# Fitting a nanobody to a Burkholderia MoaD/ThiS family protein

A phenylalanine stands out from a strand of our target, a MoaD/ThiS family protein from Burkholderia. Around it lie neighboring strands, several loops and a short helix, which together form the site for a nanobody (VHH) binder.

Target sequence: MAHLFFAASIQRHIETPEREIDARSVGEAFDTVFGEHPRLRGYILDDQGALRKHLSVFIDGQPIRDRQHLSDELGDASRVYVVQALTGG

Starting nanobody: QVKLQESGGGLVQPGGSLRLSCASSVPLSNFVLLGWYRQAPGKQRELVAGIDDEGKTMYADSVKGRFTISRDDAKNTVFLQMNSLTTEDTAVYYCNAVESTDESSNAYWGQGTQVTVSS

Predicted complex (target, then binder):
Amino acid sequence: MAHLFFAASIQRHIETPEREIDARSVGEAFDTVFGEHPRLRGYILDDQGALRKHLSVFIDGQPIRDRQHLSDELGDASRVYVVQALTGG
Amino acid sequence: QVKLQESGGGLVQPGGSLRLSCASSVPLSNFVLLGWYRQAPGKQRELVAGIDDEGKTMYADSVKGRFTISRDDAKNTVFLQMNSLTTEDTAVYYCNAVESTDESSNAYWGQGTQVTVSS
């Protein structure tokens, strides 16, 4: 089962589930948590279903490759991190 | 160029302790997430511990209560304190840092430090 984490900066603004999820892709994992936390979808995804530009998703320390369709595959031990991008300084 | 350099690995008896260090060539505040991963022979690399830019920590279930990740922003260094080590902790330990800006997301890895737990 993959495990989903959210950065503290996101957790201050919206309830986020940090739990194991039986999912084969990032998109499937997100669909599961959006069913439990409907407000989270608009915070994470834009109107086109793509990851919002101010967010990044990492799988085991590597950025995902598909922000548009969230098709990146997850394994049984995958750790998925949703983080907020730092603004340029 | 971002460089991460691990140190502190070595040979230790079961029940012993080690402290790993990861020195960054840039300020730790450049990163949204820092972490330690490990890879034992024949296994996939797995998360050991992570710490975000606000100090929130996360741990693999197998190390909870025994390992502690921390950061010292003044020294540009991330630490992993490992207590109550067992042979199952034998692995190469890698430091990971990720940055995410409006323009890019990048991941950086150290070259690894060997930890061997053996009697």

Numbering runs sequentially along each chain, without an antibody scheme. Nothing here is measured in a laboratory: all structures and effects on binding are a model's predictions.

At the start, the binder's CDR3 lies over that phenylalanine, target F58, while CDR2 meets the helix around target A8. Each candidate is built from, and compared with, the best design so far, which we call the template.

## Candidate 1

Q: Binder K56, in CDR2, hydrogen-bonds to the target's F6 backbone and Q11, touches A8 and forms a salt bridge with E18. What does K56W do?

A: It is predicted to be harmless but brings no gain, so lysine stays. Tryptophan gives up those contacts and rests on target F5 and Y81, while binder D52 loses its bond to the A8 backbone. Aromatic packing may offset the lost polar links.

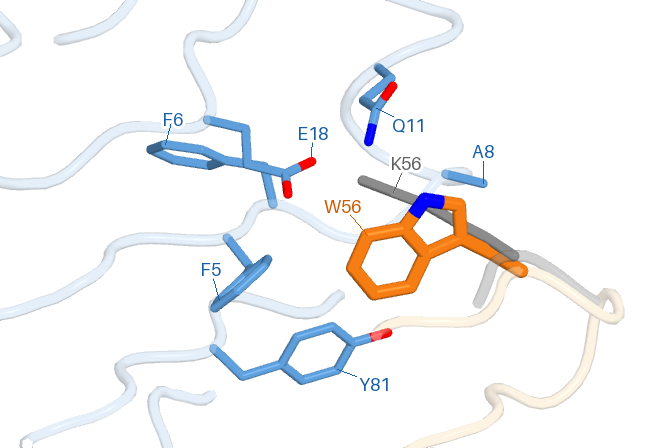
K56W near target F5, F6, Q11, E18 and Y81, with the old side chain gray, the new one orange and target residues blue. These views use one predicted model apiece and draw its polar contacts as dashes; the text follows the consensus of the predictions, so the two can differ.

## Candidate 2

Q: Binder Y59, in CDR2, has no lasting target contact. Binder S100, in CDR3, hydrogen-bonds to target S56, touches F58 and A85, and pairs backbones with L86. How do Y59W and S100W fare together?

A: The pair scores below the template and is dropped. W59 remains out of contact. W100 spreads over target H54 to S56 and V83 to A85 but leaves F58, and neither it nor binder S105 now hydrogen-bonds to S56. Crowding is plausible, though this candidate cannot separate the two replacements.

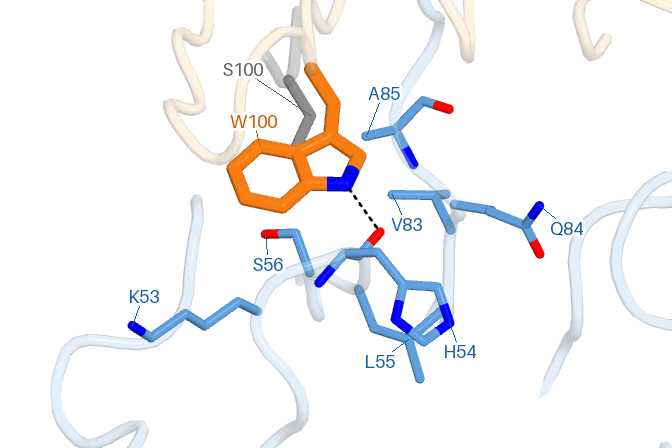
S100W beside target H54, L55, S56, V83, Q84 and A85.

## Candidate 3

Q: At the base of CDR3, binder N96 hydrogen-bonds to the backbone of target G61. What follows from N96D, which keeps the shape but adds a charge?

A: Predicted binding is weaker, and N96 stays. Aspartate only grazes G61, and other CDR3 contacts with target F58, G61 and Q62 disappear. Asparagine can donate a hydrogen bond to a backbone carbonyl and aspartate cannot, which probably loosens the loop's footing.

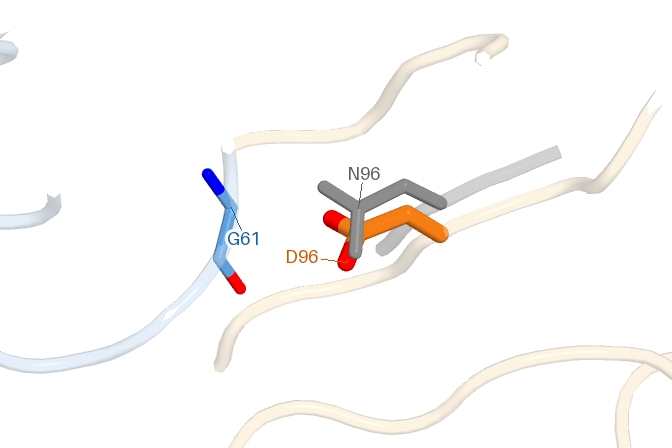
N96D next to target G61.

## Candidate 4

Q: Binder V98, in CDR3, sits against target F58 and G61. What happens when V98L adds one carbon?

A: The candidate ranks higher and becomes the template. Leucine touches the same residues, so no new partner explains the gain. Its longer side chain may fill the space beside the aromatic ring more snugly.

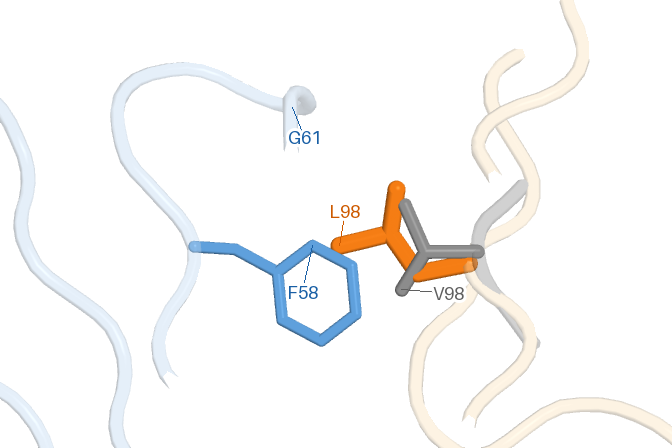
V98L with target F58 and G61.

## Candidate 5

Q: Binder K56 still reaches target F6, A8, Q11 and E18, and binder A107, in CDR3, touches target Q62. What do K56L and A107L do together?

A: They score far below the template and are discarded. The model cannot place this binder reliably, so there are no new contacts to read. Lost polar links at 56 or added bulk at 107 could contribute, but neither can be singled out.

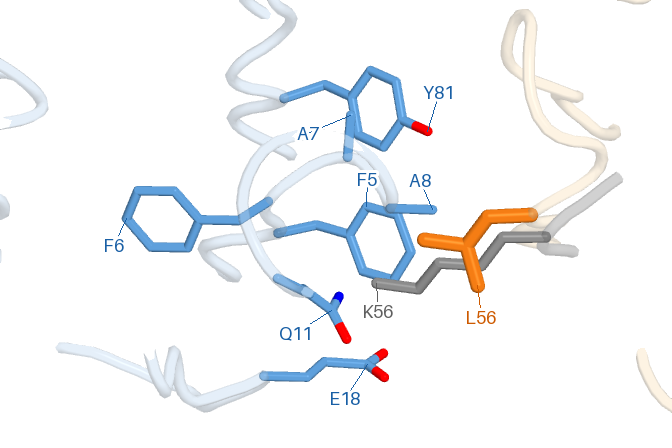
K56L, shown with target F5, F6, A8, Q11, E18 and Y81.

## Candidate 6

Q: Binder S105, in CDR3, hydrogen-bonds to target S56 and lies against F58 and P63. How does the hydrophobic replacement S105L compare?

A: Predicted binding is essentially unchanged, and serine is kept. Leucine retains the F58 and P63 contacts without the hydrogen bond. Either that bond is worth little, or nonpolar packing makes up for it.

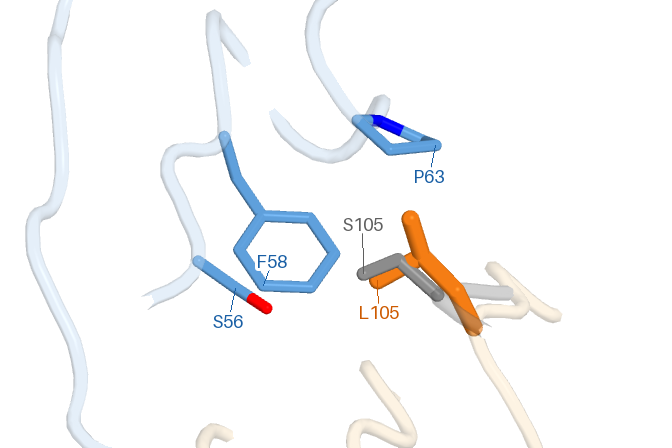
S105L among target S56, F58 and P63.

## Candidate 7

Q: Binder N106, in CDR3, only brushes target F58. What comes of offering a ring with N106Y?

A: The candidate ranks level with the template and is not adopted. Tyrosine is just as marginal a neighbor of F58, suggesting that this side chain points away from the site.

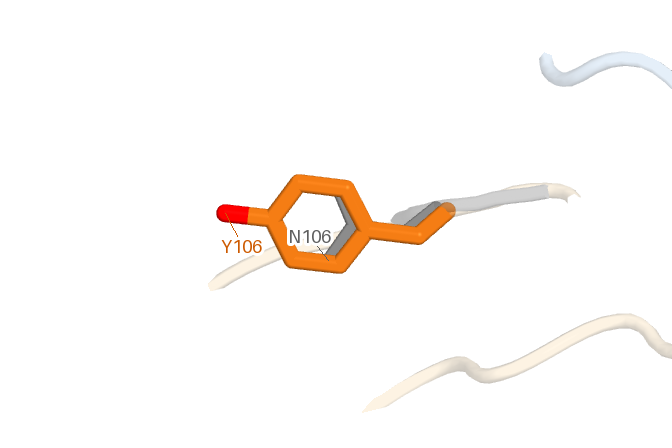
N106Y, with no target residue near enough to draw.

## Candidate 8

Q: Binder D53, in CDR2, makes glancing contact with target L86. What does the longer acid of D53E change?

A: The replacement is predicted to be harmless, without earning a place. Glutamate skims target S9 instead, while binder E54 loses touch with S9 and binder S105 with P63. Neither acid finds a firm partner, which may explain the indifference.

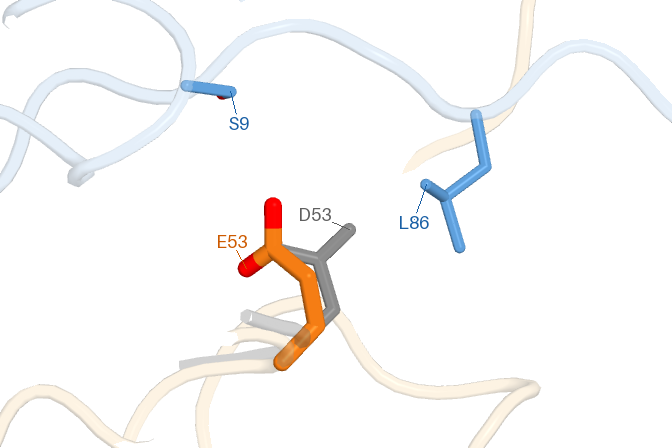
D53E with target S9 and L86.

## Candidate 9

Q: Binder S100 still engages target S56, F58, A85 and the L86 backbone. How does S100W behave on its own?

A: It is predicted to be harmful, so the template stands. Tryptophan touches a broad patch, including target H54, L55, R67 and Q84, and binder E103 gains a salt bridge with target K53. Yet the F58 contact and the hydrogen bonds to S56 and L86 are lost. The large ring probably displaces the loop: touching more of the target need not mean fitting it better.

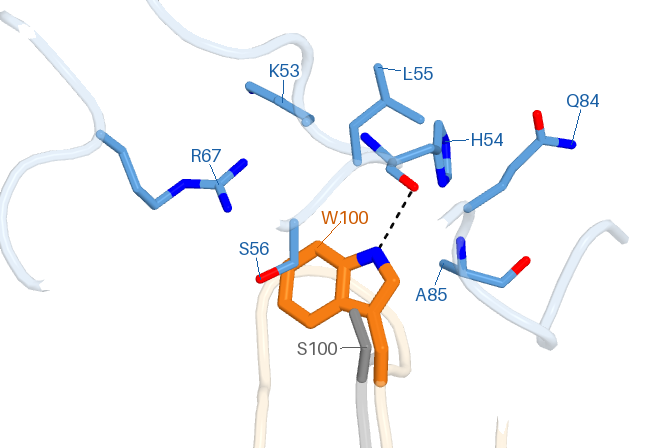
S100W near target K53, H54, L55, R67, Q84 and A85.

## Candidate 10

Q: Binder D52, in CDR2, hydrogen-bonds to the backbone of target A8. What is the effect of lengthening it with D52E?

A: Predicted binding is stronger, and this becomes the template. Glutamate keeps the A8 bond, rests against target A7 and adds a hydrogen bond to Y81, although binder E54 slips off A8 and S9. The extra methylene seems to let one carboxylate link the start of the helix to the tyrosine on the strand.

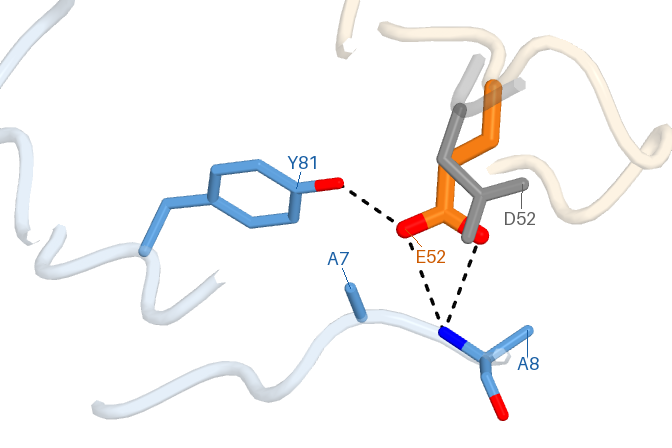
D52E with target A7, A8 and Y81.

## Candidate 11

Q: Binder S100 offers its hydroxyl to target S56, while binder D102, also in CDR3, hovers at the edge of target H54, A85, L86 and T87. What do S100A and D102L yield?

A: Together they score above the template, and both are carried forward. A100 gives up the S56 bond but keeps F58, A85 and the backbone pairing with L86. L102 settles against H54. Trading loosely held charge for nonpolar contact may help, as may a compact alanine, but the credit belongs to the pair.

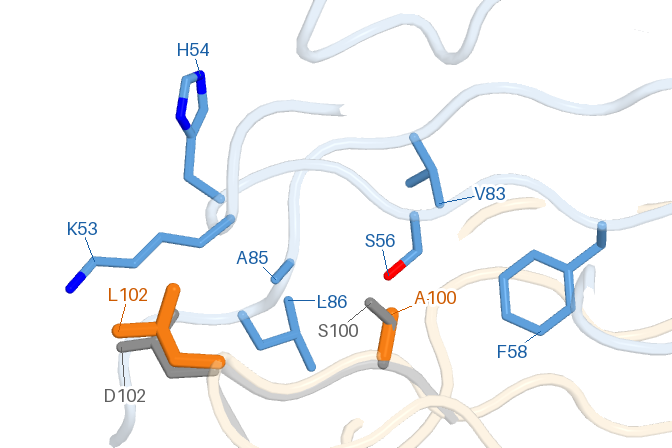
S100A and D102L beside target H54, S56, F58, A85 and L86.

## Candidate 12

Q: With CDR3 now altered nearby, binder N106 still only brushes target F58. How does N106Y fare in this setting?

A: It scores neither above nor below the template to any real degree, and asparagine stays. Tyrosine again hardly meets F58, so the position appears peripheral in both settings.

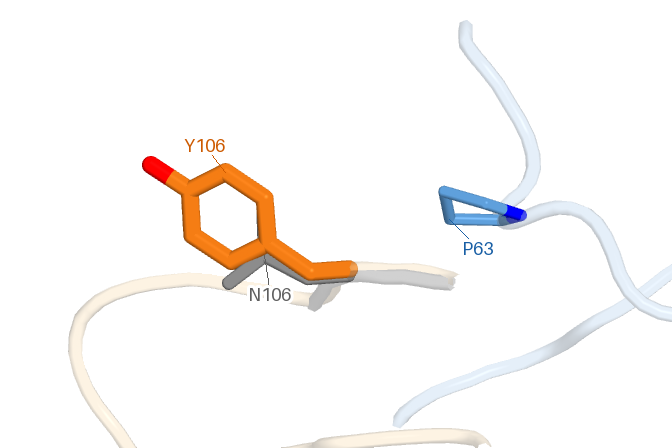
N106Y with target P63.

## Candidate 13

Q: Binder L98 lies against target F58 and G61. What happens when L98W enlarges it further?

A: This candidate ranks lower, and leucine remains. Tryptophan keeps both contacts and extends to target Y81 and V83, but binder A100 comes off F58. Taken with valine's result, this suggests a space that leucine fills and tryptophan overfills.

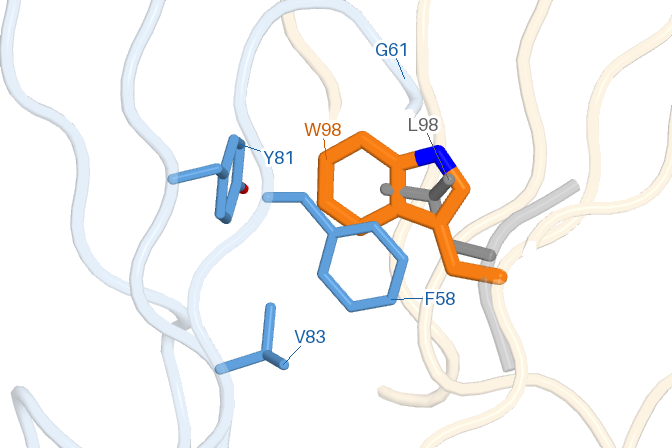
L98W among target F58, G61, Y81 and V83.

## Candidate 14

Q: Binder S105 bonds to target S56 and touches F58 and P63; binder A107 touches target Q62. What do we get from S105T with A107Y?

A: The combination is predicted to be harmful and is set aside. Y107 covers Q62 and P63, while T105 loses F58 and only skirts S56 and P63. Threonine's branch or tyrosine's bulk may shift this stretch of CDR3; we cannot tell which.

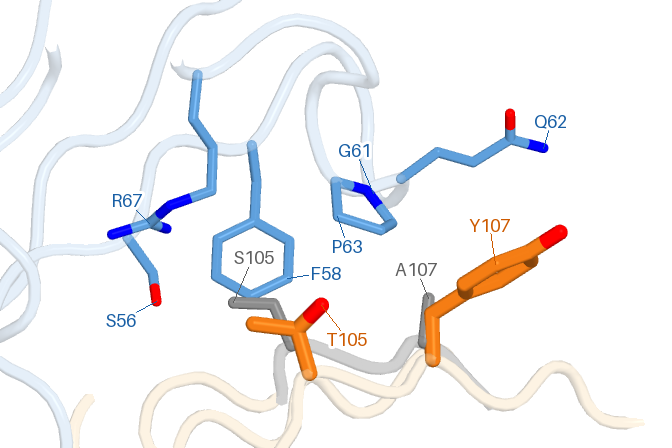
S105T and A107Y near target S56, F58, Q62 and P63.

## Candidate 15

Q: Binder E99, in CDR3, has only a faint contact with target F58. What does removing its charge with E99Q do?

A: Predicted binding holds steady, so the template is unchanged. Glutamine stays equally remote, and binder S105 loses its contact with target P63. The charge probably has no important partner across the interface.

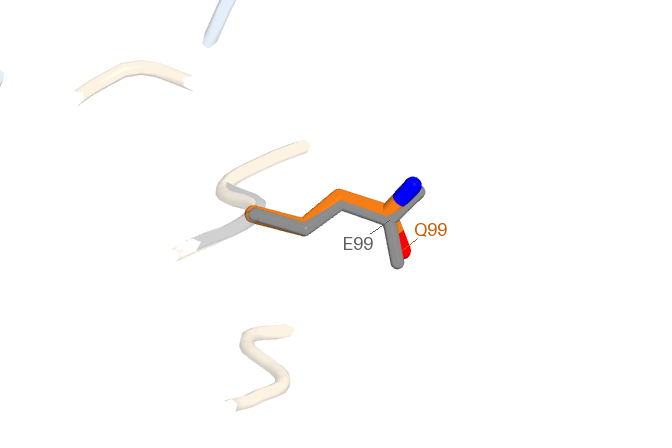
E99Q, where no target residue is close enough to show.

## Candidate 16

Q: Binder A107 rests its methyl group on target Q62. What if A107G takes that group away?

A: The candidate ranks alongside the template, which keeps alanine. Glycine merely grazes target G61 and P63, so the Q62 contact seems to be worth little. Binder K56 also loses its salt bridge with target E18, a distant change that the local contacts do not explain.

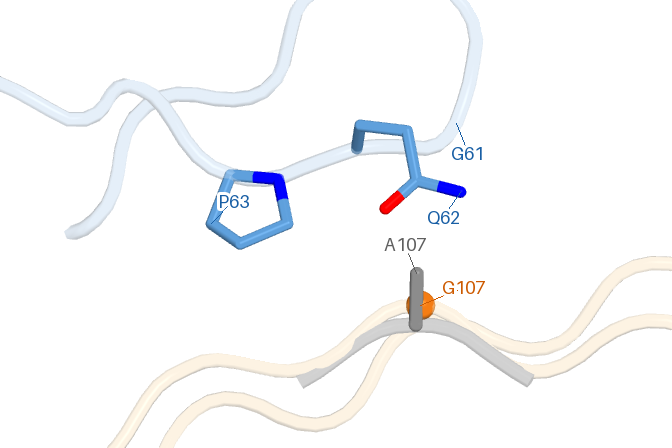
A107G beside target G61, Q62 and P63.

## Candidate 17

Q: Binder E52 touches target A7 and hydrogen-bonds to Y81 and the A8 backbone. How does the nonpolar replacement E52V perform?

A: It scores below the template, and glutamate stays. Valine lies against target F5 and Y81 but its side chain cannot hydrogen-bond. Binder D53 takes over the A8 backbone, while binder K56 loses its hold on target F6, A8 and Q11. The carboxylate probably helps organize CDR2 against the target.

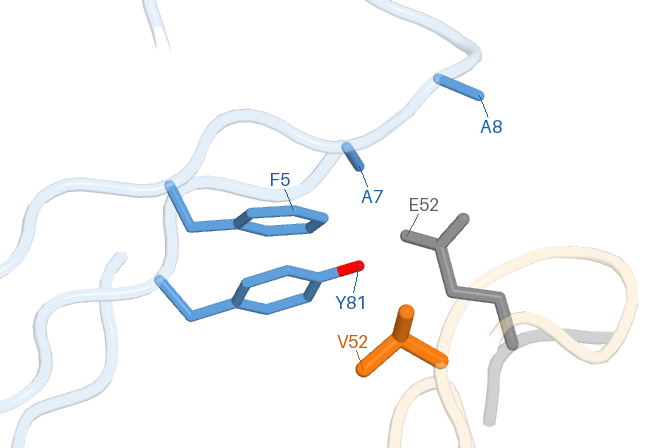
E52V with target F5, A7, A8 and Y81.

## What the target asks of a binder

The best design is candidate 11, carrying D52E, V98L, S100A and D102L. It ranks far higher than the starting nanobody, and its interface is predicted with confidence.

Final sequence: QVKLQESGGGLVQPGGSLRLSCASSVPLSNFVLLGWYRQAPGKQRELVAGIEDEGKTMYADSVKGRFTISRDDAKNTVFLQMNSLTTEDTAVYYCNALEATLESSNAYWGQGTQVTVSS

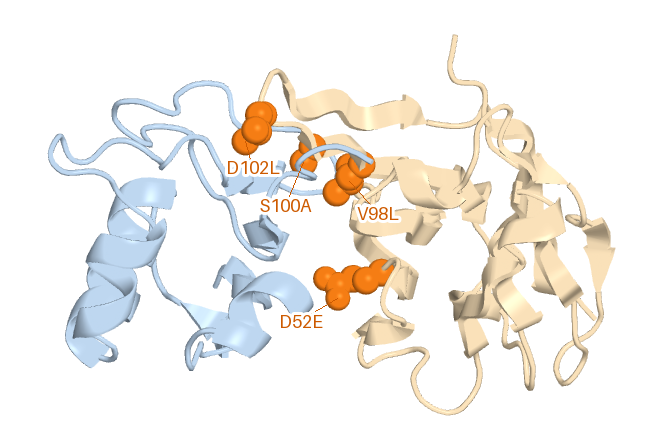
The whole final complex, with the target pale blue, the binder pale orange and the side chains that differ from the start as orange spheres.

Around target F58, the predictions favor nonpolar side chains of modest size: leucine at binder 98 and a small residue at 100, whose backbone pairs with target L86. Alanine there is favored together with leucine at 102, which meets target H54.

At the edges of that patch, they favor well-placed polar groups. Binder 96 does better with an amide that bonds to the target's G61 backbone, and binder 52 with an acid long enough to reach both target A8 and Y81. Binder K56 adds polar links, though tryptophan ranks similarly. Binder V32, L33 and M58 rest on target V83, L86 and Y81, and binder E54 pairs with target R12, but these positions are untested.

Binder 53, 99 and 106 tolerate the replacements tried, as do 105 with leucine and 107 with glycine. The predictions argue against tryptophan at 98 or 100, aspartate at 96, valine at 52, and both pairs that enlarge 107. Overall, they favor filling the space around target F58 without crowding it, while keeping the hydrogen bonds to the target's backbone.